# Mutating a minibinder against a bacterial DUF4279 domain-containing protein

Target: MYVSQETTEQTDSRLRRVIAAAELTWHEGPFAFYEFPVEAFPTSEAERGLAIVRDNEVWSVLKGAGPEAAEPFGLFSFHFQDGLDNSGFVGWLASILKRNLGTGVFVVCGQNSRRGGIFDYWGVPLAMRNEAMSLLKELRHDLIDDSREYAGEYSVH

Starting binder: GKLMMVFIVRFIDLGSDNPEDDIVETFSDKDDALKYLKENTNLKKKQLKKLKKRLDTGEEGISVFELKKNVSVVVRSMYVPQ

A model of the two together, with the target as the first chain:
């Protein structure tokens, strides 16, 4: 992990390139956290889950939600290729989502050395899924450097 | 250099994986962007009023409105070099 000082504009420019280059996956269906007593590890649920964390009281498993889920989420994830400096990415994107859509998020990080190292699962309330998808598509667009858009399909009124 | 604010209106179909399919219009005047949206979308008066309030701040930002299942319009205000 690299530590450096950047201006706000430098960080924004770098992370716009990072989000455009990262592999984004939207996961079908709603997801939720399911809780199990800490005394009894939930083996079969953990095998089907995407993440498991615990505190002193419960194992909390992130997995596909059924209709009983009290708090369903839409889920997306990023994998970052080798050489992408994603430092500050979590704070940057979470702030954009809160500022522009009013939504909070959760983030769960994992590591897969075959796919560039750190990857992130991101959750938004299910009702916000489509708005978040649309905002992410907008953020991944290279508006100014796309010469095809500039060459006559792009106008300023 | 000098910066100017532009208003970018992009129609997004979440069922399409091809970003070249997006319809994009860019405006230098926020009132022209609002008129375009009123004439070319089914946005309700409440939604247009919310957008106008955000555009009147003069700040960069992104607003998203769902037009129908899996189709949204995204309105972005941003500063660009002249």
């Amino acid at each position: 992990m690299y530590v450096s000082q950047e201006t706000t504009e430098q960080t924004d420019s770098r992370l716009r390139r990072v989000i455009a280059a990262a592999e984004l996956t939207w996961h079908e269906g709603p997801f939720a956290f399911y809780e199990f007593p800490v005394e009894a590890f939930p083996t079969s649920e953990a095998e089907r889950g995407l993440a498991i964390v615990r505190d002193n009281e419960v194992w909390s498993v992130l997995k596909g939600a059924g209709p009983e889920a009290a708090e369903p989420f839409g889920l997306f994830s990023f994998h970052f290729q080798d050489g992408l400096d994603n430092s500050g990415f979590v704070g940057w994107l979470a702030s954009i989502l809160k500022r522009n859509l009013g939504t909070g998020v959760f983030v769960v990080c994992g590591q897969n050395s075959r796919r560039g190292g750190i990857f992130d699962y991101w959750g938004v309330p299910l009702a916000m899924r489509n708005e978040a998808m649309s905002l992410l598509k907008e953020l991944r667009h290279d508006l100014i450097d796309d010469s095809r858009e500039y060459a006559g399909e792009y106008s300023v009124h | 250099g000098k910066l100017m604010m532009v208003f970018i209106v992009r129609f997004i179909d979440l069922g399409s994986d091809n970003p070249e399919d997006d319809i994009v219009e860019t405006f230098s005047d926020k009132d022209d962007a609002l008129k375009y949206l009123k004439e070319n979308t089914n946005l309700k008066k409440k939604q247009l009023k919310k957008l106008k309030k955000r555009l009147d701040t003069g700040e960069e930002g992104i607003s998203v409105f769902e037009l129908k299942k899996n189709v949204s319009v995204v309105v972005r205000s941003m500063y660009v070099p002249q």

All structures and effects on binding here were computed from a model's assessment of the interface, not measured.

## The sheet face and its flanking loops

The complex with the binder bearing Ser28Ala/Arg76Glu was predicted to be far looser than with the starting design, the first parent. No reliable pose emerged. Binder Ser28 had made no lasting contact, but Arg76, on strand 4, had formed a salt bridge with target Glu138. Reversing that charge plausibly replaced attraction with repulsion.

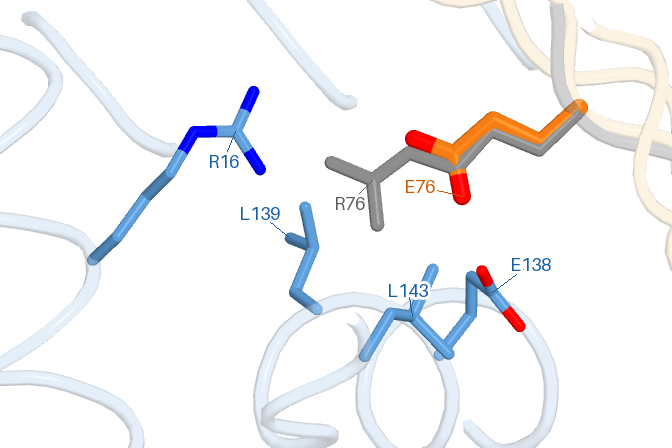
Arg76Glu overlaid on the parent's pose near target Arg16 and Glu138, with the old side chain gray, the new one orange and target residues blue. These views use one predicted model apiece and draw its polar contacts as dashes; a bond that most other predictions lack is treated as absent in the text.

There was reason to expect that Leu14Phe/Asn70Leu would make binding much weaker. The model could not place this binder with confidence. In the parent's loops, Leu14 had rested against target Asn130, Met133 and Lys137, while Asn70 only grazed Asn130. A rigid ring may have fitted poorly where leucine sat.

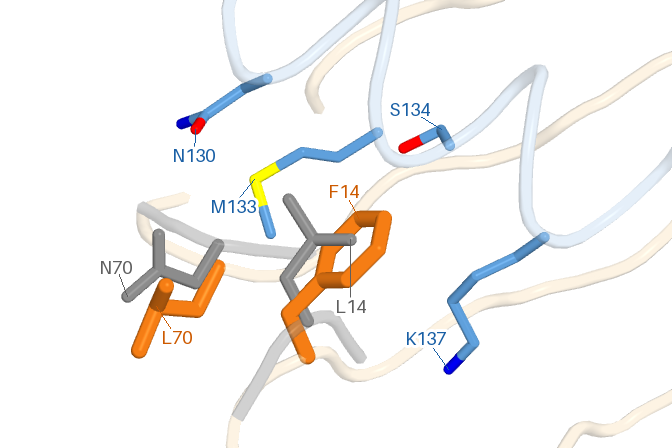
Leu14Phe/Asn70Leu overlaid on the parent's pose beside target Asn130, Met133 and Lys137.

The binding call for Thr26Ile/Lys68Ala was a gain, and this design became the parent. On binder strand 2, Thr26 had touched target Tyr154. Ile26 kept that contact, reached Val156 and formed a backbone-to-backbone hydrogen bond with His157. Isoleucine retains threonine's strand-friendly branching and offers more nonpolar surface, which may have suited this patch.

Binder Glu25 also gained a hydrogen bond to target His157, Arg10 bonded to the backbone of His141, and Val80 met Ile144. Position 68 had no persistent contact before or after, though its contribution was not tested separately.

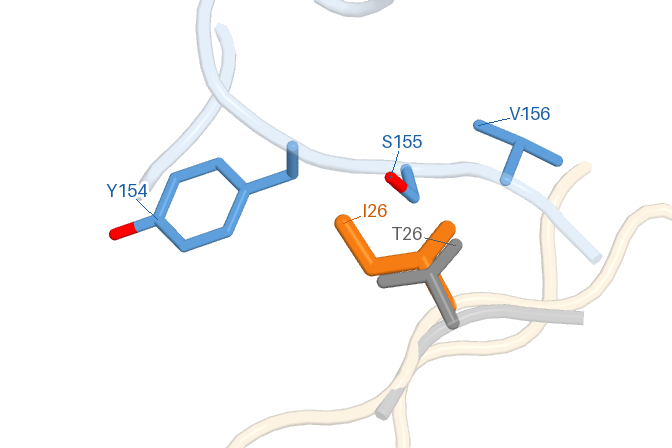
Thr26Ile beside target Tyr154, Ser155 and Val156.

On this prediction, Met4Pro/Ser16Leu/Asp17Lys would make binding much weaker. Binder positions 4 and 17 stayed clear of the target, and Leu16 skimmed target Lys137 as serine had. Yet the pose moved, and binder Glu25 lost its bond to target His157. Proline, lacking a backbone NH, might have disturbed strand 1.

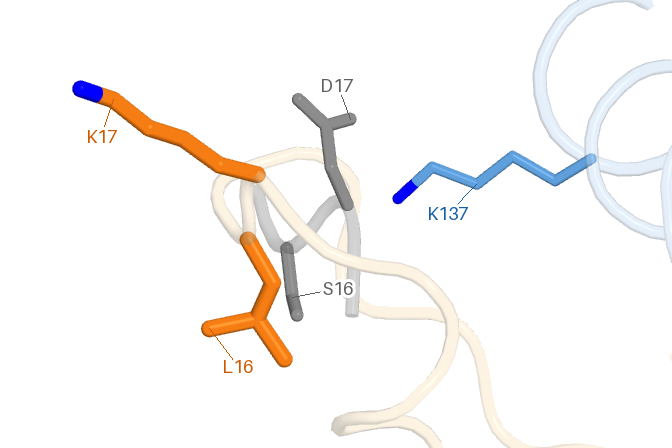
Ser16Leu/Asp17Lys near target Lys137.

The Asp22Ser/Ile26Met variant showed greatly reduced predicted binding. Binder Met26 kept the contacts with target Val156 and His157 but lost Tyr154, while loop residue 22 lost its faint touch on His141. Binder Pro19 also left His141. Either the more flexible methionine or the altered loop could have been responsible.

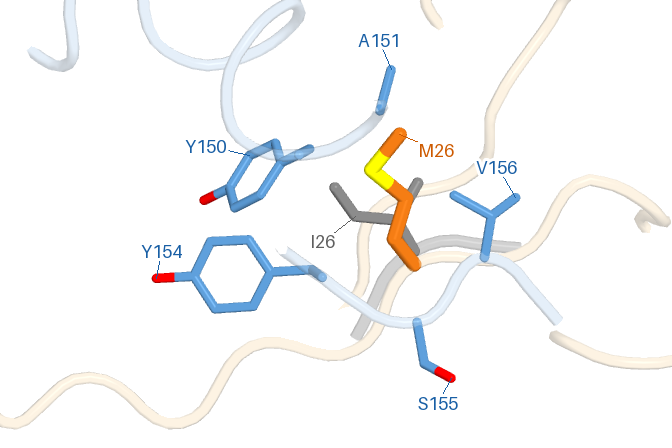
Ile26Met near target Tyr150, Tyr154 and Val156.

With Ile26Thr/Ile62Phe/Asn70Tyr, the modelled complex was likely looser than with the parent. On binder strand 3, Phe62 kept isoleucine's contacts with target Asn100 and Leu135 and added Glu138 and Leu139. However, the pose changed, and neither Thr26 nor Tyr70 held onto the target. The loss was consistent with isoleucine being preferable at 26.

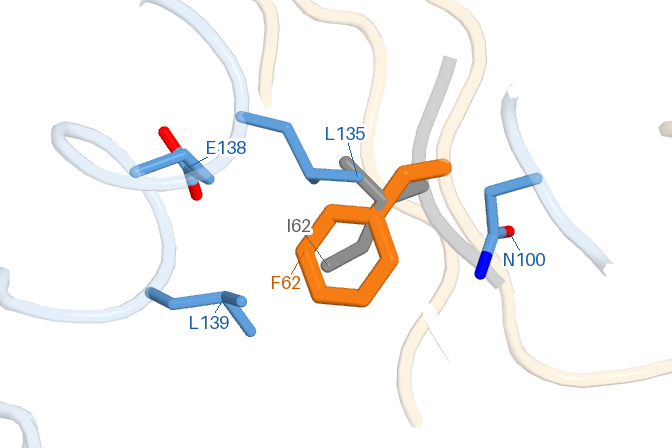
Ile62Phe among target Asn100, Leu135, Glu138 and Leu139.

There was reason to expect much weaker binding from Asp32Phe/Val74Glu. It yielded no dependable pose. Binder Asp32 lay in helix 1, outside the interface, whereas Val74 on strand 4 had nestled against target Ser134 and Glu138. A carboxylate there would probably be partly buried beside another negative charge.

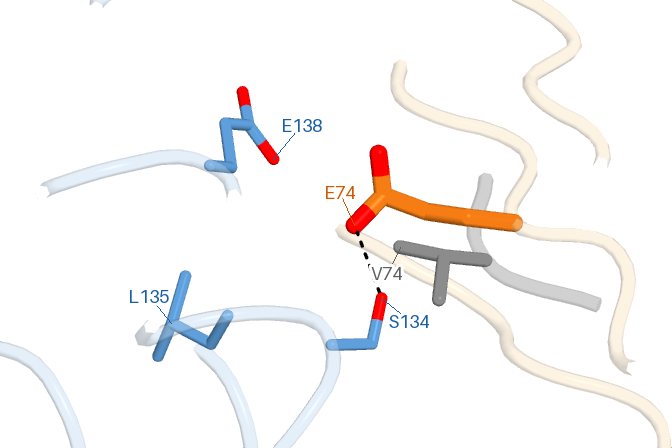
Val74Glu near target Ser134, Leu135 and Glu138.

The binding call for Leu14Trp/Ile26Val/Val74Leu was a large loss. The binder's placement was uncertain, leaving no new contacts to interpret. All three positions had supplied nonpolar packing, and all remained hydrophobic, so shape probably mattered: tryptophan is much bulkier, valine shorter, and leucine branches farther from the backbone.

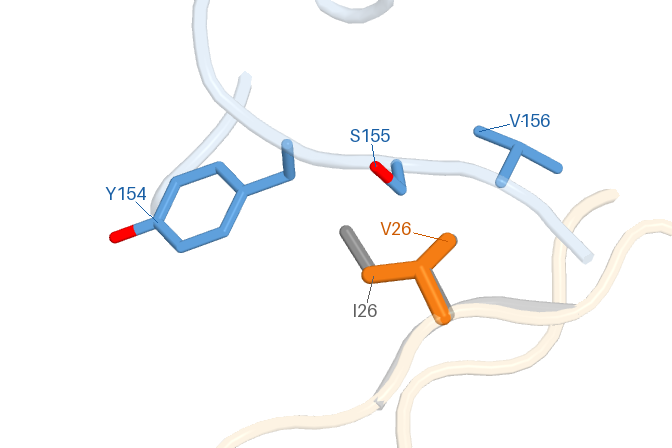
Ile26Val overlaid on the parent's pose beside target Tyr154, Ser155 and Val156.

On this prediction, Asp22Ala/Phe27Tyr would weaken binding sharply. Tyr27, on binder strand 2, lay against target His157 just as phenylalanine had. Ala22 lost the marginal contact with target His141, and binder Pro19 and the Arg10 hydrogen bond came away from it too. As with Asp22Ser, this suggested that aspartate helped organize the loop.

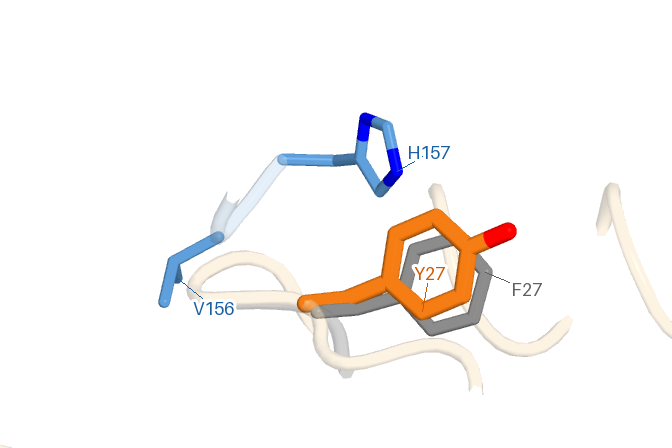
Phe27Tyr beside target Val156 and His157.

The Met4Phe/Arg10Asn/Val64Phe variant showed far poorer computed binding and no trustworthy pose. Binder Met4 had been outside the interface, but Arg10 on strand 1 had paired with target Glu138, and Val64 on strand 3 had fitted among Leu101, Glu131 and Leu135. Asparagine could not supply the salt bridge, and phenylalanine may have crowded the valine's site.

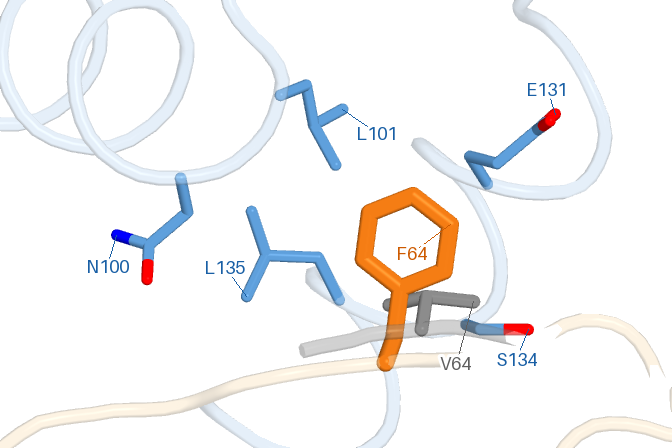
Val64Phe among target Leu101, Glu131 and Leu135.

## The interface rim and the contacts along the target helix

The complex bearing Glu66Trp/Pro81Val/Gln82Met was predicted to be far looser than the parent's. On binder strand 3, Trp66 leaned on target Asn130, which glutamate had scarcely reached, and positions 81 and 82 stayed unengaged. The pose moved, separating binder Ile26 from target Val156 and Pro19 from His141. The ring's local contact may have come at the expense of the overall fit.

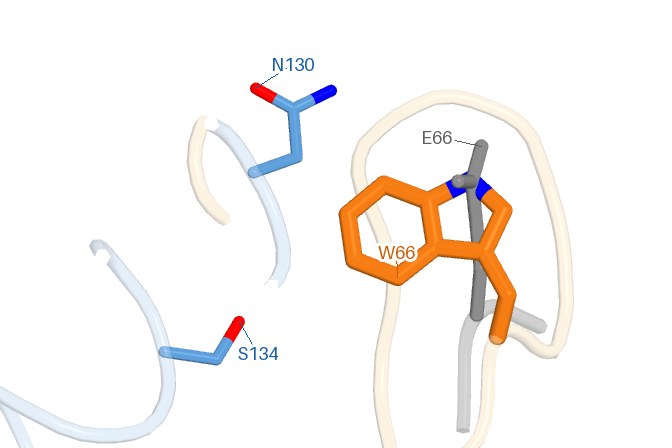
Glu66Trp near target Asn130 and Ser134.

There was reason to expect that Ile26Val/Gln47Lys/Ser72Val would weaken binding greatly. No convincing pose was found. Binder Gln47, in helix 2, had no regular contact, but Ser72 on strand 4 had hydrogen-bonded to target Ser134, which valine's side chain cannot do. Shortening Ile26 may have added to the loss.

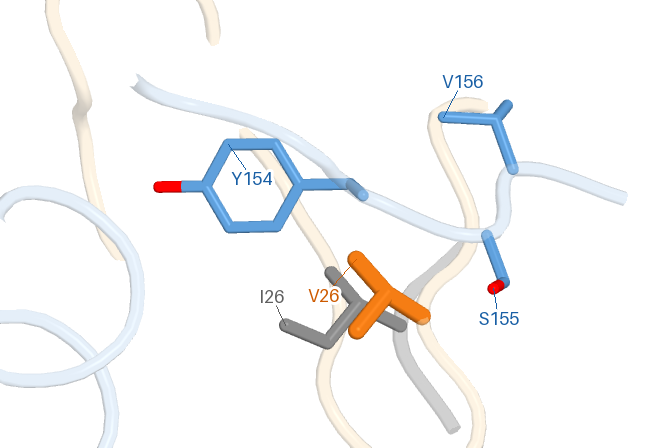
Ile26Val near target Tyr154, Ser155 and Val156.

The binding call for Pro19Leu/Asp22Ser was a loss. In the binder's loop, Leu19 touched target His141 as proline had, while Ser22 again fell out of reach. The pose altered, and binder Arg10 lost its bond to the His141 backbone. Removing proline's rigidity or aspartate's charge could have loosened the loop.

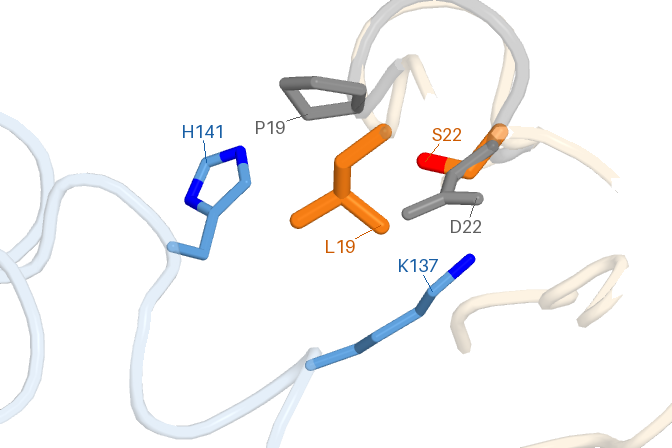
Pro19Leu/Asp22Ser near target Lys137 and His141.

On this prediction, Leu14Glu/Ile62Glu/Ser72Leu would make binding much weaker. The model settled on no clear pose. Charges replaced binder Leu14 and Ile62, which had covered target Met133 and Leu135 respectively, and Leu72 lacked the hydroxyl that had bonded to Ser134. Burying carboxylates against nonpolar surfaces was probably costly.

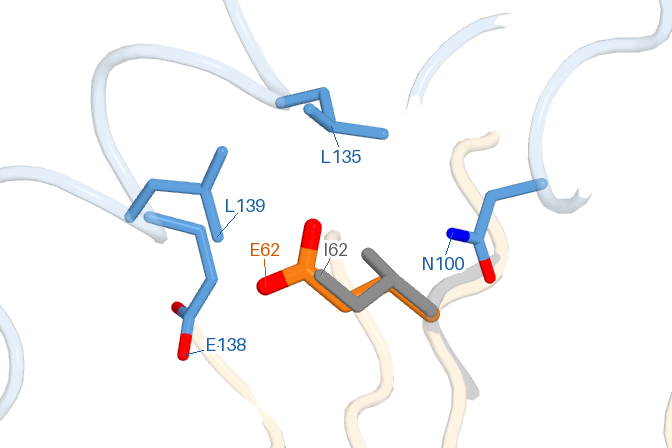
Ile62Glu overlaid on the parent's pose among target Asn100, Leu135, Glu138 and Leu139.

The Arg10Phe/Val74Asn/Pro81Arg variant showed greatly reduced binding in the model. Binder Phe10 lay against target Glu138, His141 and Leu143, but the salt bridge was gone. Asn74 exchanged valine's packing for hydrogen bonds to target Ser134, and Arg81 newly bonded to the backbone of Ser147. These additions apparently did not make up for the lost charge pair and packing.

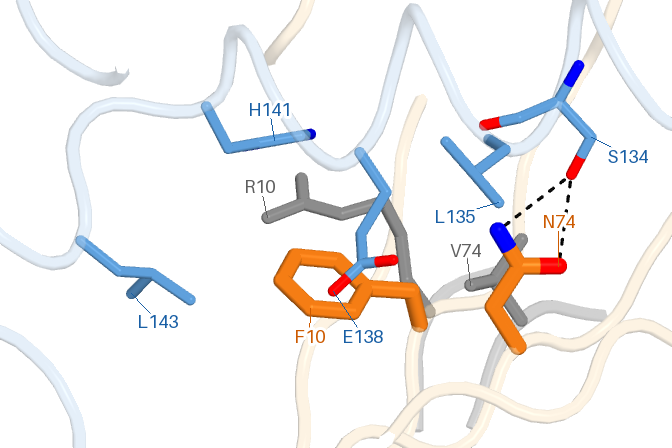
Arg10Phe/Val74Asn near target Ser134, Glu138, His141 and Leu143.

With Ile12Leu/Phe27Ser/Asn70Tyr, the complex was likely far looser than with the parent, and its modelled pose was unreliable. Ile12, on binder strand 1, had sat against target Ser134 and Lys137, and Phe27 against His157, whereas Asn70 was peripheral. Changing the branching at 12 or removing the ring at 27 could each have spoiled the packing.

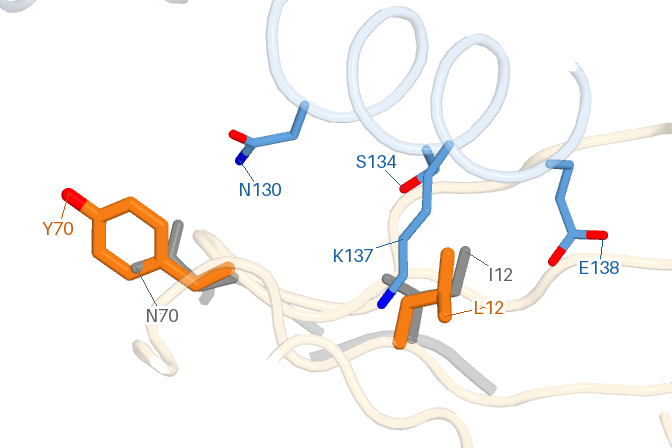
Ile12Leu/Asn70Tyr near target Asn130, Ser134 and Lys137.

There was reason to expect much weaker binding with Leu14Ala/Asp32Gly/Pro81Ser. Binder Ala14 only brushed target Met133 and Lys137 and no longer reached Asn130. Gly32 stayed off the interface, and Ser81 just grazed target Arg148. Alanine seemed too small to replace leucine, although glycine might also have destabilized the binder's helix.

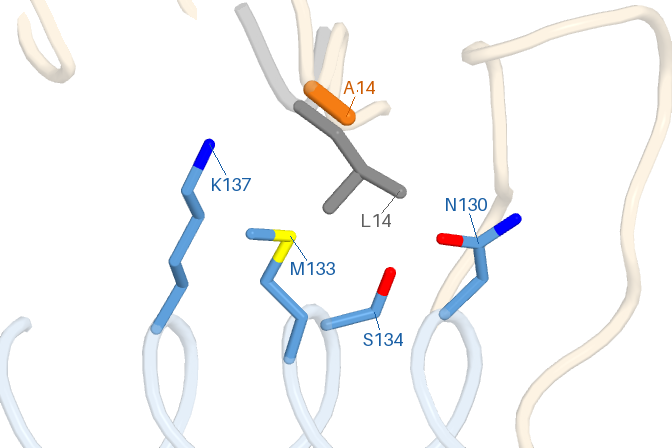
Leu14Ala beside target Asn130, Met133 and Lys137.

The binding call for Ser16Glu/Met78Tyr was a loss. Binder Glu16 gained a hydrogen bond from its backbone to target Lys137, but Leu14 lost its packing on that lysine. On strand 4, Tyr78 traded methionine's glancing contacts for equally light ones with target Leu143 and Ser147, and binder Val80 left Ile144. The ring appeared to add bulk without finding a snug site.

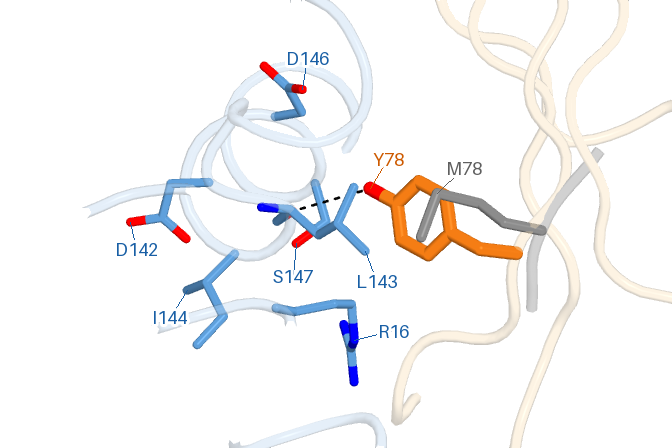
Met78Tyr near target Arg16, Leu143, Ile144 and Ser147.

On this prediction, Ser16Asn/Ser28Thr/Glu66Met would make binding stronger, and the mutations were kept. Binder Asn16 formed a backbone hydrogen bond to target Lys137. Met66 settled against target Asn130 and Glu131, and nearby binder Lys69 gained a backbone bond to Asn130. Thr28, however, lost serine's hydrogen bonds to target His157, and binder Arg10 lost its bond to the His141 backbone.

Methionine may have helped by placing a flexible, uncharged chain beside the acidic target Glu131. No variant isolated it, and the backbone bond at 16 had also appeared with glutamate in a design predicted to bind worse.

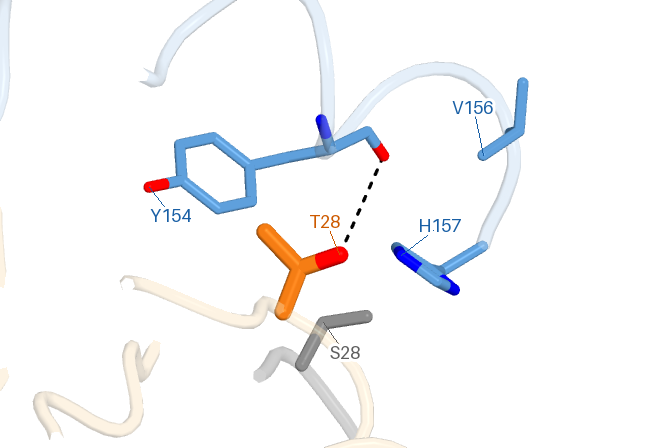
Ser28Thr beside target Tyr154, Val156 and His157.

## The complex and the target's preferences

The best design carried Ser16Asn/Thr26Ile/Ser28Thr/Glu66Met/Lys68Ala. Its modelled interface was confident, and its predicted binding was far better than that of the starting binder.

Final binder: GKLMMVFIVRFIDLGNDNPEDDIVEIFTDKDDALKYLKENTNLKKKQLKKLKKRLDTGEEGISVFMLAKNVSVVVRSMYVPQ

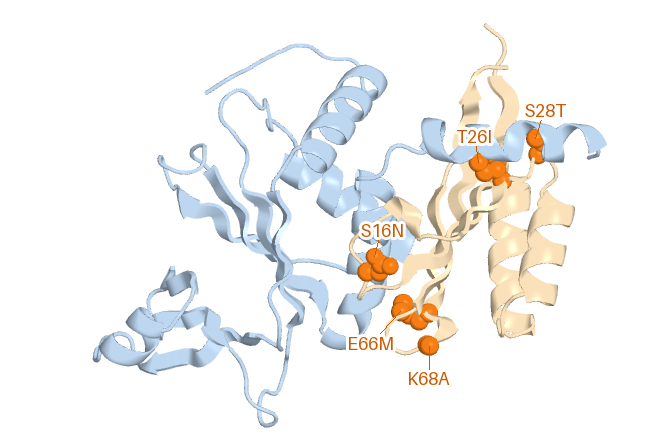
The whole final complex, with the target pale blue, the binder pale orange and side chains that differ from the start as orange spheres.

The predictions favored a binder sheet laid against the target helix that carries Ser134, Leu135 and Glu138. Binder Arg10 and Arg76 both formed salt bridges with target Glu138, and designs replacing either fared much worse. A small hydroxyl at binder position 72 suited target Ser134.

Around these polar contacts, the model preferred aliphatic side chains of moderate size. Binder Ile12 and Leu14 covered the target's Ser134, Met133 and Lys137, Ile62 and Val64 met Leu135, and Val74 rested on Glu138. At the edges, isoleucine was favored at binder position 26, where it ended up against target Tyr150. Methionine at 66 and asparagine at 16 belonged to the best combination.

The predictions argued against acidic residues at binder positions 14, 62, 74 and 76, large rings at 14, 62, 64 and 66, and replacing Asp22. Because mutations always came in groups, these preferences remain inferences. New contacts often accompanied weaker predicted binding, so the results favored additions at the rim that left the central salt bridges and close packing in place.